Q: We have a small binder of 70 residues and its target, the restriction endonuclease type IV Mrr domain-containing protein from Planctomycetaceae.
Target sequence: MKEEPTQKHDSDSSEQRAAESEILAALEQKWGVQFGEDGPDIDQHVRLDGFADGETPTCVEIWAHQGRAKGGQIGKVMKDLCKLLLVEKLLGKACRKVFAVCDEAAIAFLQNSWQGRFAEEYGIELLVAEISDDARQRVCSAQQRQFR
Starting binder sequence: MSKAEEFMIYIMASRDGDEDLAEAYERIKESIGLTSEDLREAAEILERFFPADDESIQALIREMREEADQ

Computed backbone of the complex, before any changes:
């Protein structure tokens, strides 16, 4: 591959993108917002998994990882949390900032970690979004086959 | 938001592809005018929120502090 950017292209990326789409759809229904295909009107190099514009925009980054976090995944968490803050800064107005996970073990880890303290300090919501059993199984299988 | 916080957010959030923290630091510091005081404050923020056993972060903190002392 070639590709570990914000846009994922291999089969493992495909399963994670499908899980992210399912999570966003669930959040749209829960919150009554619409996540558009267009990201925030800022630097083209900064993209969010979900962005719903409004008086208080909703900015979402998603961690579809299943099971315990490992070192490389933990570093990625901090990058995503900082991205939420960067988008808010560049937009110049207060945003609802959400880091959504799909696994109870992942959220328990975050709530007891430095990353959780960082999120609390900077007003980032950590939440568990529902994901279908089918999507969860596909992400788990992809992680087991070839995880980086 | 302080300039030190702004720098921390940029360096953590805007890394390209496989760019490591040292590469991001060199790229970003040229675009943000940081004083030695800003660098020390940013290093303190990184040290506060990242674990002591994260070697990439600790190396960045050392580099920032060394540059601040020049």
């Amino acid at each position: 591959m070639k590709e570990e950017p914000t846009q994922k292209h291999d089969s493992d990326s495909s399963e994670q993108r499908a899980a992210e789409s399912e999570i966003l759809a669930a959040l749209e229904q829960k919150w009554g917002v619409q996540f558009g295909e267009d990201g925030p009107d800022i630097d083209q190099h900064v993209r969010l998994d979900g962005f719903a514009d409004g008086e208080t925009p909703t900015c979402v980054e998603i961690w579809a990882h299943q099971g315990r976090a490992k070192g490389g995944q933990i570093g990625k968490v901090m990058k995503d949390l900082c991205k939420l803050l960067l988008v808010e800064k560049l937009l110049g107005k207060a945003c609802r900032k959400v880091f959504a996970v799909c696994d109870e073990a992942a959220i328990a880890f975050l709530q007891n970690s430095w990353q959780g303290r960082f999120a609390e300090e900077y007003g980032i919501e950590l939440l568990v979004a529902e994901i279908s059993d089918d999507a969860r199984q596909r992400v788990c299988s992809a992680q087991q086959r070839q995880f980086r | 938001m302080s300039k030190a916080e702004e720098f921390m957010i940029y360096i953590m959030a805007s890394r390209d592809g496989d760019e490591d923290l040292a590469e991001a630091y060199e790229r970003i510091k040229e675009s943000i005018g940081l004083t030695s005081e800003d660098l020390r404050e940013a290093a303190e923020i990184l040290e506060r929120f990242f674990p002591a056993d994260d070697e990439s972060i600790q190396a960045l903190i050392r580099e920032m502090r060394e540059e601040a002392d020049q």
How does this starting design sit on the target?

A: Everything here, the structures as well as the rankings, comes from computer prediction; no assay has tested any of it. In the model, the binder's first helix does most of the work. Its Ile9, Tyr10, Met12 and Ala13 lie along a greasy target strip formed by Leu85, Leu86 and Cys82, with Lys83 and Lys89 alongside. Glu6 forms a salt bridge with the target's Lys89, and Glu5 hydrogen-bonds to its Tyr122. Met8 and, from the third helix, Phe49 meet the target's Phe118. Next to Phe49, Arg48 pairs with the target's Glu121. In the loop that follows, Phe50 rests on Met78 and Pro51 on Trp114. This design is the first reference.

Q: Suppose Glu6Ala were introduced into the binder. What would happen to its binding?

A: It would probably weaken, by a plain margin, so the starting design remains the reference. Glu6 sits on the first helix, where it lies against the target's Lys89 and forms a salt bridge with it. With Ala6, the prediction no longer settles on a trustworthy arrangement, so there are no new contacts to compare. A likely reason is charge: alanine has none to offer the lysine.

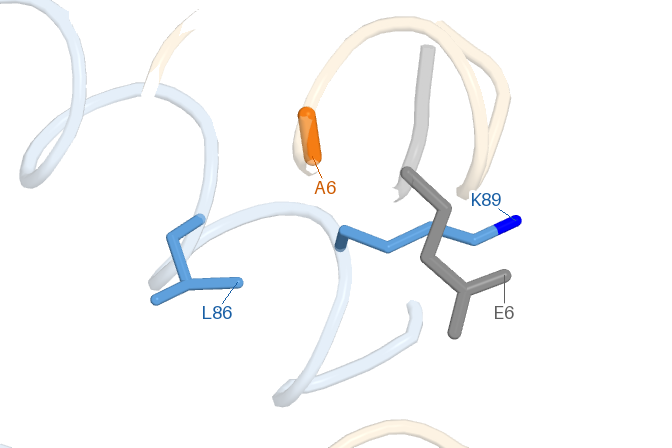
Glu6Ala on the binder's first helix, with the old side chain in gray, the new one in orange, and the target's Leu86 and Lys89 in blue. Throughout, dashed lines are the polar contacts of just the one model drawn; the discussion ignores those that don't recur across predictions.

Q: Would Ile9Val and Met12Phe, made together, hurt how this binder sticks to the target?

A: No, they should help, actually, and the pair becomes the reference. Both positions are on the first helix. Val9 keeps Ile9's contacts with the target's Leu85 and Leu86 and also reaches Cys82. Phe12 keeps Met12's contact with Cys82 and adds Met78. Elsewhere, the binder's Met1 now touches Lys89, and the backbone of Arg15 hydrogen-bonds to Lys79. Perhaps the broad, greasy phenylalanine covers this nonpolar patch better, but the two replacements arrive together and the gain can't be divided between them.

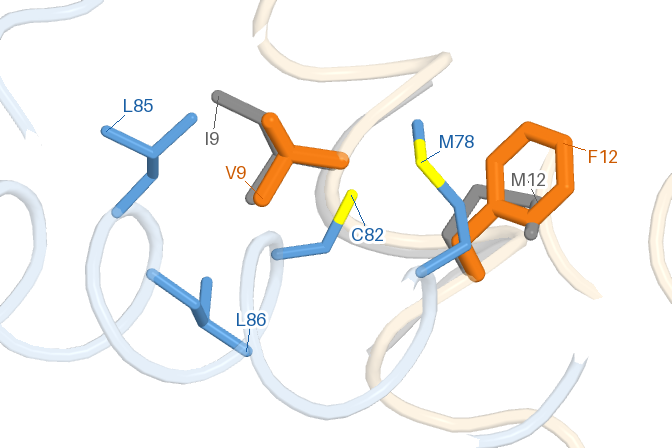
Ile9Val and Met12Phe, shown with the target's Met78, Cys82, Leu85 and Leu86.

Q: Does Asp54Tyr strengthen or weaken the complex with the target?

A: It strengthens it, according to the predictions, and Tyr54 joins the reference. Position 54 is in the loop before the fourth helix. Asp54 has no steady contact with the target, whereas Tyr54 lies against Trp114. This is the only replacement in the trial, so the gain belongs to it. The probable reason is that an aromatic ring suits a tryptophan surface better than a small charged group does.

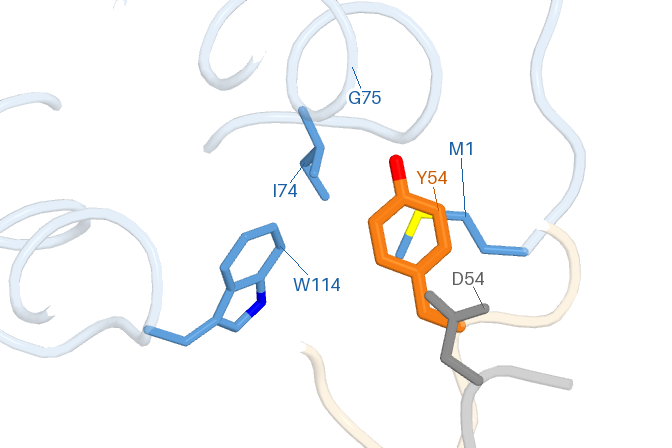
Asp54Tyr in the binder's loop, shown with the target's Met1, Ile74, Gly75 and Trp114.

Q: Suppose Ala13Val and Asp16Glu were introduced into the binder. What would happen to its binding?

A: Probably little change at all, and the reference stays as it is. Val13, at the end of the first helix, touches the same target residues as Ala13: Cys82, Lys83 and Leu86. In the loop beyond, neither Asp16 nor Glu16 makes steady contact. Some contacts elsewhere do disappear: Met1 with Lys89, Tyr10 with Leu86, and the salt bridge between Arg48 and Glu121. The predicted ranking barely registers those losses, and the contacts don't say why.

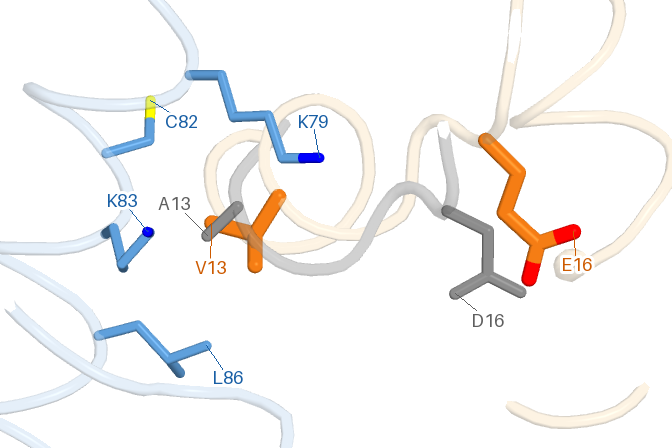
Ala13Val and Asp16Glu, shown with the target's Lys79, Cys82, Lys83 and Leu86.

Q: Would Arg48Glu, Phe49Lys and Pro51Tyr hurt how this binder sticks to the target?

A: Yes, they're predicted to hurt, and badly, so none is kept. In the reference, Arg48 pairs with the target's Glu121, Phe49 lies among Arg117, Phe118, Glu121 and Tyr122, and Pro51 rests on Trp114. With all three replaced, no reliable arrangement emerges. One plausible contributor is Glu48, which would set a negative charge near Glu121, where a positive one had been. The trial can't separate that from the other two changes.

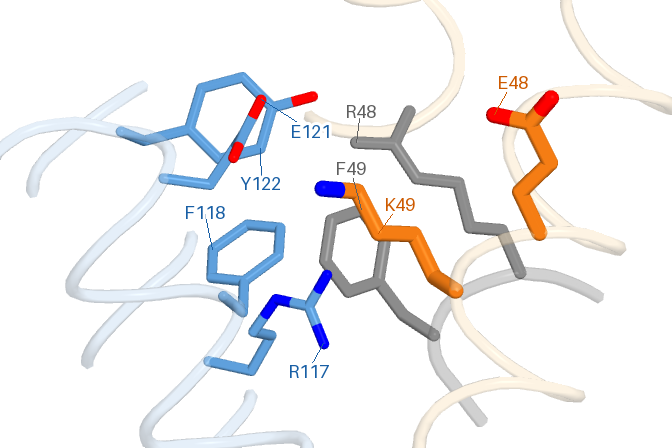
Arg48Glu and Phe49Lys on the binder's third helix, shown with the target's Arg117, Phe118, Glu121 and Tyr122.

Q: Does the pair Ala13Met and Gly17Ala strengthen or weaken the complex with the target?

A: It weakens it, on the predictions, and the reference is unchanged. Met13 still touches Cys82, Lys83 and Leu86, as Ala13 does, and position 17, in the loop, has no steady contact either way. The differences lie nearby: Arg15's backbone loses its hydrogen bond to Lys79, and Phe50 comes away from Met78, while Met8 gains Tyr122. Methionine's extra bulk may be awkward at position 13, though Gly17Ala could share the blame.

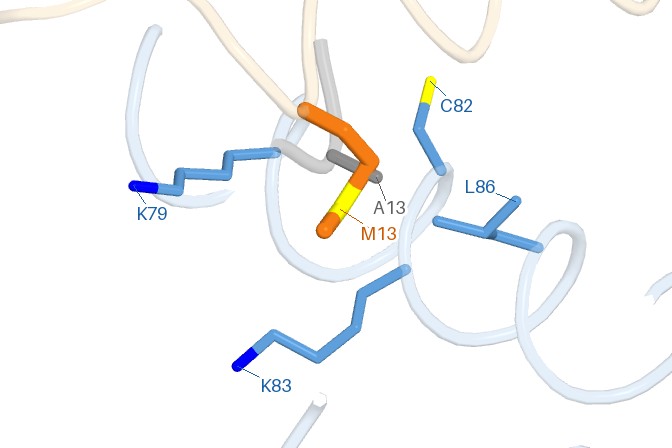
Ala13Met on the binder's first helix, shown with the target's Lys79, Cys82, Lys83 and Leu86.

Q: Suppose Met8Phe, Leu21Phe and Phe49Tyr were introduced into the binder. What would happen to its binding?

A: It would probably weaken, so the reference holds. Phe8 keeps Met8's contact with the target's Phe118 and adds Cys82. Position 21, on the second helix, has no steady contact before or after. Tyr49 keeps only Phe118, where Phe49 also meets Arg117, Glu121 and Tyr122. Glu5, though unaltered, no longer lies against Tyr122. The added hydroxyl on Tyr49 may suit this greasy spot less well, but three changes at once leave the cause open.

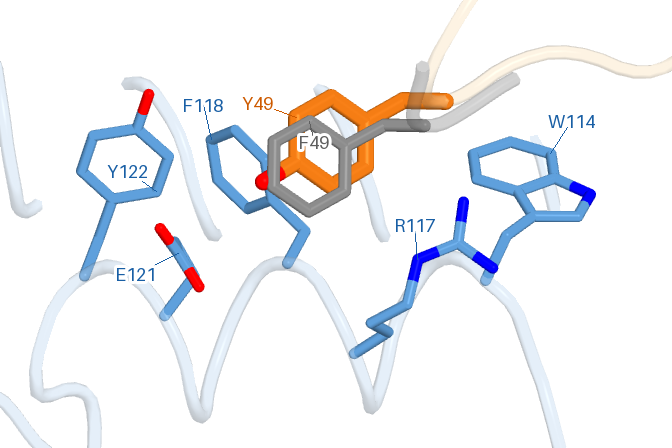
Phe49Tyr on the binder's third helix, shown with the target's Trp114, Arg117, Phe118, Glu121 and Tyr122.

Q: Would Asp16Glu, Glu30Lys and Phe49Leu hurt how this binder sticks to the target?

A: No, they should help, and all three enter the reference. Glu16 and Lys30 make no steady contact, and neither did the residues they replace. Leu49 touches Phe118 and Tyr122 but gives up Phe49's contacts with Arg117 and Glu121. Around it, Met8 gains Tyr122 and Phe50 gains Phe118. The smaller leucine may let these neighbors settle closer, but the trial doesn't isolate it from the other two.

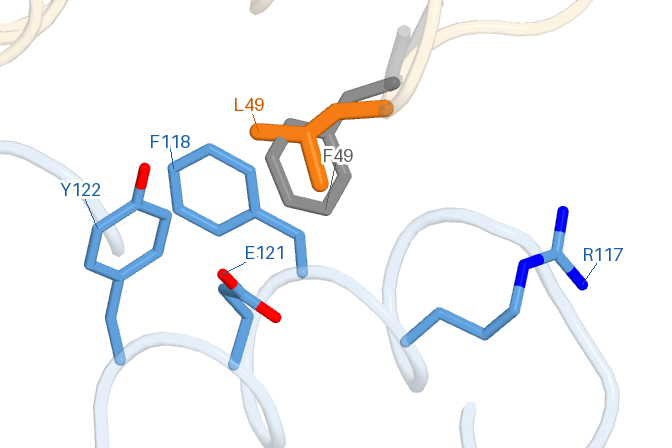
Phe49Leu on the binder's third helix, shown with the target's Arg117, Phe118, Glu121 and Tyr122.

Q: Does the set Glu5Lys, Val9Leu and Ile45Leu strengthen or weaken the complex with the target?

A: It weakens it, by a large predicted margin, and the reference stands. Lys5 still lies against the target's Tyr122 but loses Glu5's hydrogen bond. Leu9 keeps all of Val9's contacts: Cys82, Leu85 and Leu86. On the third helix, Ile45's slight touch on Tyr122 vanishes with Leu45. The whole binder also shifts: Met8 leaves Phe118 and Tyr122, Ala13 leaves Leu86, and Glu16 picks up the target's His45. The lost hydrogen bond may matter, but the trial can't single it out.

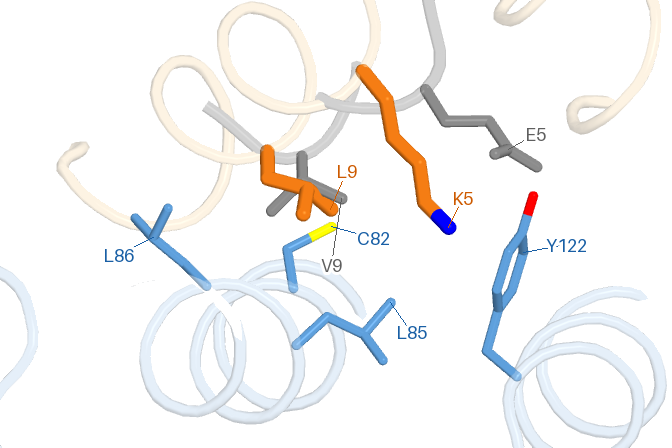
Glu5Lys and Val9Leu on the binder's first helix, shown with the target's Cys82, Leu85, Leu86 and Tyr122.

Q: Suppose Glu5Asp, Met8Leu and Val9Ala were introduced into the binder. What would happen to its binding?

A: It would probably weaken a great deal, so nothing carries forward. All three replacements are on the first helix, and all three lose ground. Asp5 only grazes Tyr122, without the hydrogen bond. Leu8 has no steady contact where Met8 meets Phe118 and Tyr122. Ala9 brushes Cys82 and Leu86 and misses Leu85, and the unaltered Ala13 loses Leu86. The shared thread is probably reach, since aspartate and alanine are shorter than the residues they replace.

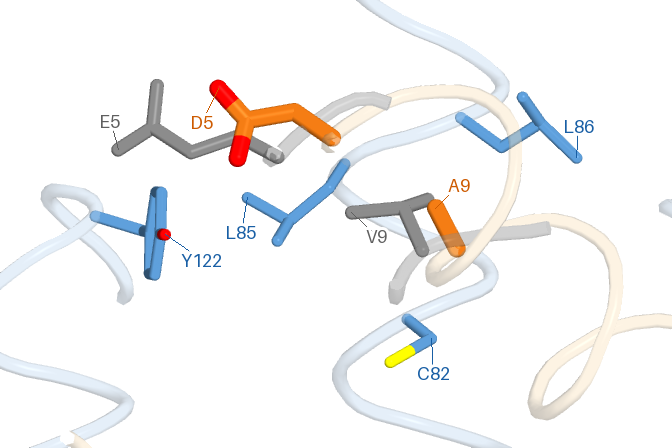
Glu5Asp and Val9Ala on the binder's first helix, shown with the target's Cys82, Leu85, Leu86 and Tyr122.

Q: Would Glu55Ser hurt how this binder sticks to the target?

A: Yes, it's predicted to hurt, by a plain margin, and Glu55 stays in the reference. Position 55 is on the fourth helix, and neither residue has a steady contact with the target. The one recorded difference is that Phe50 no longer touches Phe118. Since this is a single replacement, the drop does belong to it, but the contacts don't properly explain it.

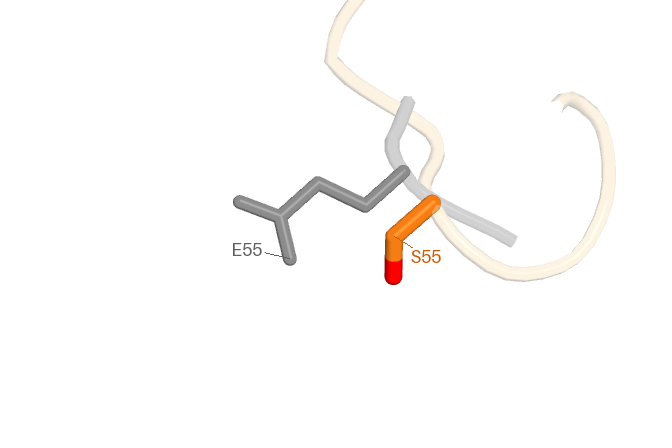
Glu55Ser on the binder's fourth helix, with no target residue close enough to be drawn.

Q: Does the set Phe12Asp, Arg48Tyr and Pro51Ile strengthen or weaken the complex with the target?

A: It weakens it, and the predicted fall is large, so the reference is untouched. Phe12 lies on Met78 and Cys82, Arg48 pairs with Glu121, and Pro51 rests on Trp114. Once all three are replaced, the model finds no dependable arrangement. A charged aspartate is likely a poor match for the nonpolar patch under Phe12, and Tyr48 can't form Arg48's salt bridge, but their shares can't be told apart here.

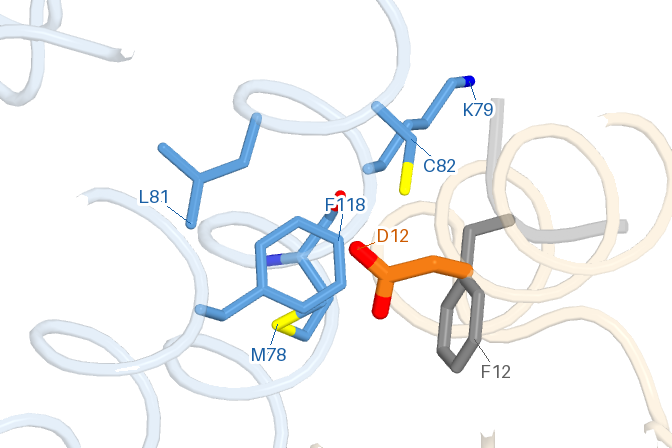
Phe12Asp laid onto the earlier design's position, shown with the target's Met78, Lys79, Leu81, Cys82 and Phe118.

Q: Suppose Phe12Ala were introduced into the binder. What would happen to its binding?

A: It would probably weaken severely, and Phe12 stays. This time position 12 changes alone, so the loss can be pinned to it. Phe12 covers the target's Met78 and Cys82, and with Ala12 the prediction again finds no arrangement it can support. Alanine is nonpolar too, so the likely shortfall is size: it is too small to fill the space of a phenylalanine ring.

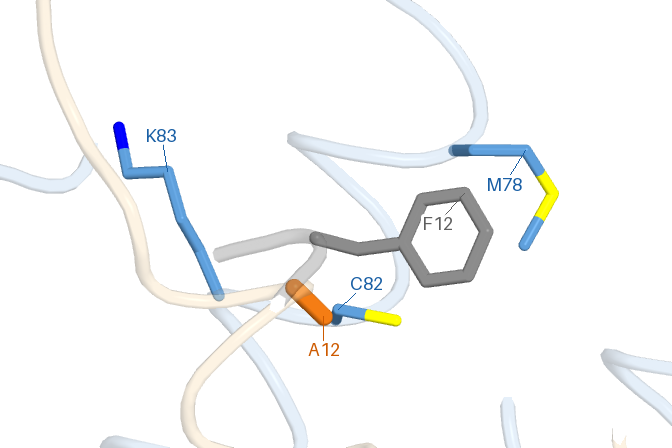
Phe12Ala laid onto the earlier design's position, shown with the target's Met78, Cys82 and Lys83.

Q: Would Tyr10Arg hurt how this binder sticks to the target?

A: No, it should help, and Arg10 enters the reference. On the first helix, Tyr10 lies against the target's Leu86 and Lys89. Arg10 keeps Leu86 and lets go of Lys89, while Met1 gains Leu85. The improvement belongs to this single replacement, but the contacts only partly account for it. Arginine's long chain can still cover a leucine, which may be why the exchange costs little there.

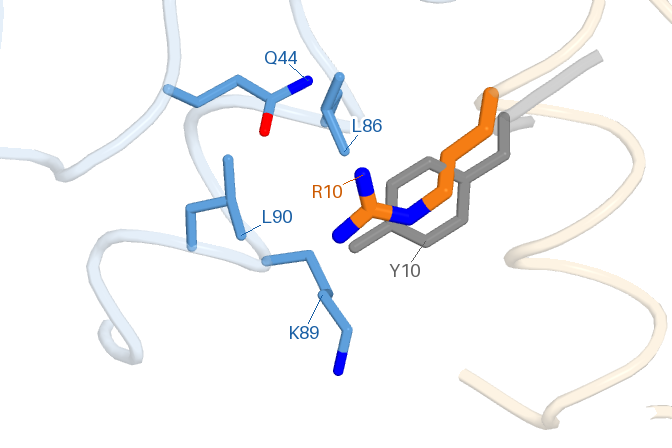
Tyr10Arg on the binder's first helix, shown with the target's Gln44, Leu86, Lys89 and Leu90.

Q: Does the set Glu5Asp, Phe12Ala and Leu49Arg strengthen or weaken the complex with the target?

A: It weakens it, by a large predicted margin, and the reference remains. The binder now takes up a different position. Asp5 still hydrogen-bonds to Tyr122 and lies against it. Ala12 ends up near Met78, Trp114 and Phe118, its backbone hydrogen-bonding to Gln115. Arg49 trades Leu49's contacts with Phe118 and Tyr122 for salt bridges with Glu120 and Glu121. Those new charge pairs evidently don't make up for what is lost, and Ala12, already harmful alone, is a likely part of that.

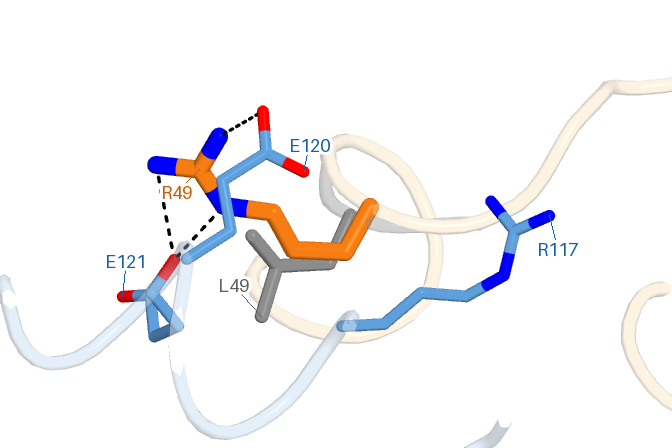
Leu49Arg, with the old binder laid onto the new position, shown with the target's Arg117, Glu120 and Glu121.

Q: Suppose Phe50Tyr and Pro51Val were introduced into the binder. What would happen to its binding?

A: It would probably weaken sharply, so the loop keeps its Phe50 and Pro51. In the reference, Phe50 lies on Met78 and Trp114, and Pro51 also rests on Trp114. Tyr50 merely skims Trp114 and Arg117, and Val51 has only a faint touch on Trp114. Contacts loosen elsewhere too: Met1 with Leu85, Ala13 with Leu86, and Leu49 with Tyr122. Tyrosine's polar hydroxyl may fit poorly beside Met78, though the two replacements can't be separated.

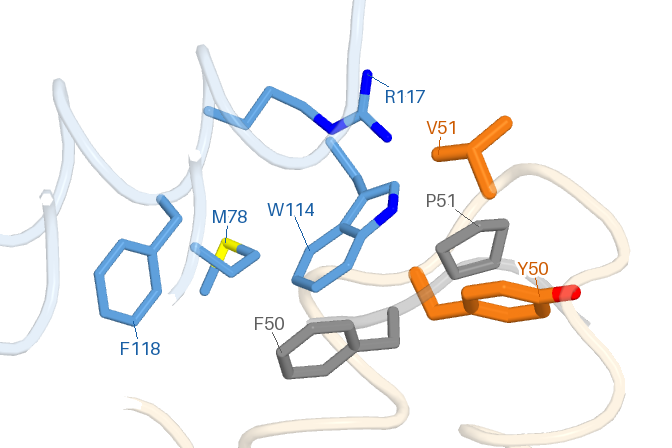
Phe50Tyr and Pro51Val in the binder's loop, shown with the target's Met78, Trp114, Arg117 and Phe118.

Q: Would Ala13Val, on its own, hurt how this binder sticks to the target?

A: No, likely no real effect, and Ala13 is retained. Both residues touch the target's Cys82, Lys83 and Leu86. Valine is only a little larger and just as nonpolar, which probably explains why the prediction hardly distinguishes them.

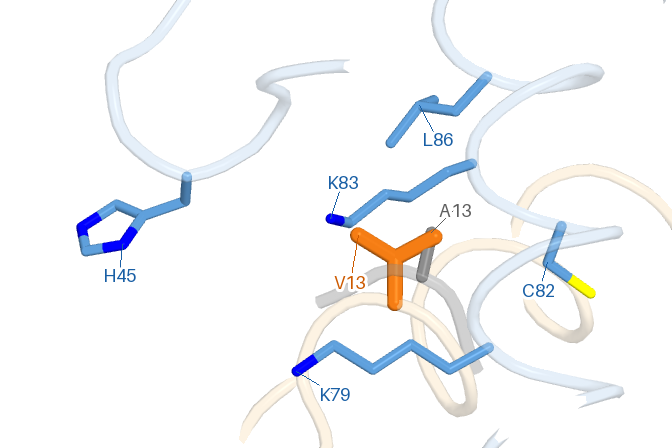
Ala13Val on the binder's first helix, shown with the target's His45, Lys79, Cys82, Lys83 and Leu86.

Q: Which design comes out best overall?

A: It is the reference that gained Arg10. Compared with the start, it carries Val9, Arg10, Phe12, Glu16, Lys30, Leu49 and Tyr54, and it is predicted to bind far better.
Final binder sequence: MSKAEEFMVRIFASREGDEDLAEAYERIKKSIGLTSEDLREAAEILERLFPADYESIQALIREMREEADQ

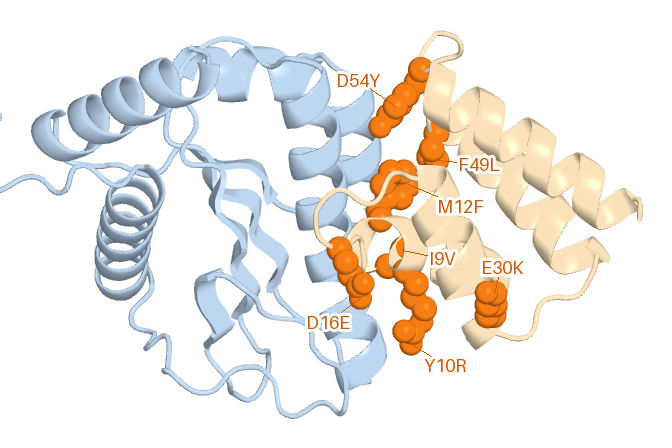
The whole final complex, with the target in pale blue, the binder in pale orange, and the side chains that differ from the start as orange spheres.

Q: So what does this target want from a binder?

A: The predictions favor a greasy first helix edged with well-placed charge. Position 12 matters most clearly: it wants a large nonpolar side chain, with phenylalanine over Met78 and Cys82, and alanine alone is enough to undo the design. Position 13 accepts alanine or valine equally, while methionine appears only in a weaker pair. Position 9 does well with valine; leucine and alanine there both belong to losing sets. Position 8 keeps methionine, with the same caution about phenylalanine and leucine.

Among the charged positions, Glu6 is worth keeping opposite Lys89, since alanine alone weakens the design. Glu5 looks valuable beside Tyr122, and Arg48 beside Glu121, although their replacements were only tried in company. Arginine is favored over tyrosine at position 10.

Around Trp114, the predictions favor Tyr54, whose benefit is isolated, together with Phe50 and Pro51, whose replacements fail only in groups. Leucine at position 49 belongs to a winning set, while tyrosine, lysine and arginine there all belong to losing ones.

What to avoid, then, is shrinking position 12, putting a charge on the nonpolar patch, or removing Glu6. Glu55 also deserves caution: it touches nothing steadily, yet replacing it with serine is predicted to cost binding.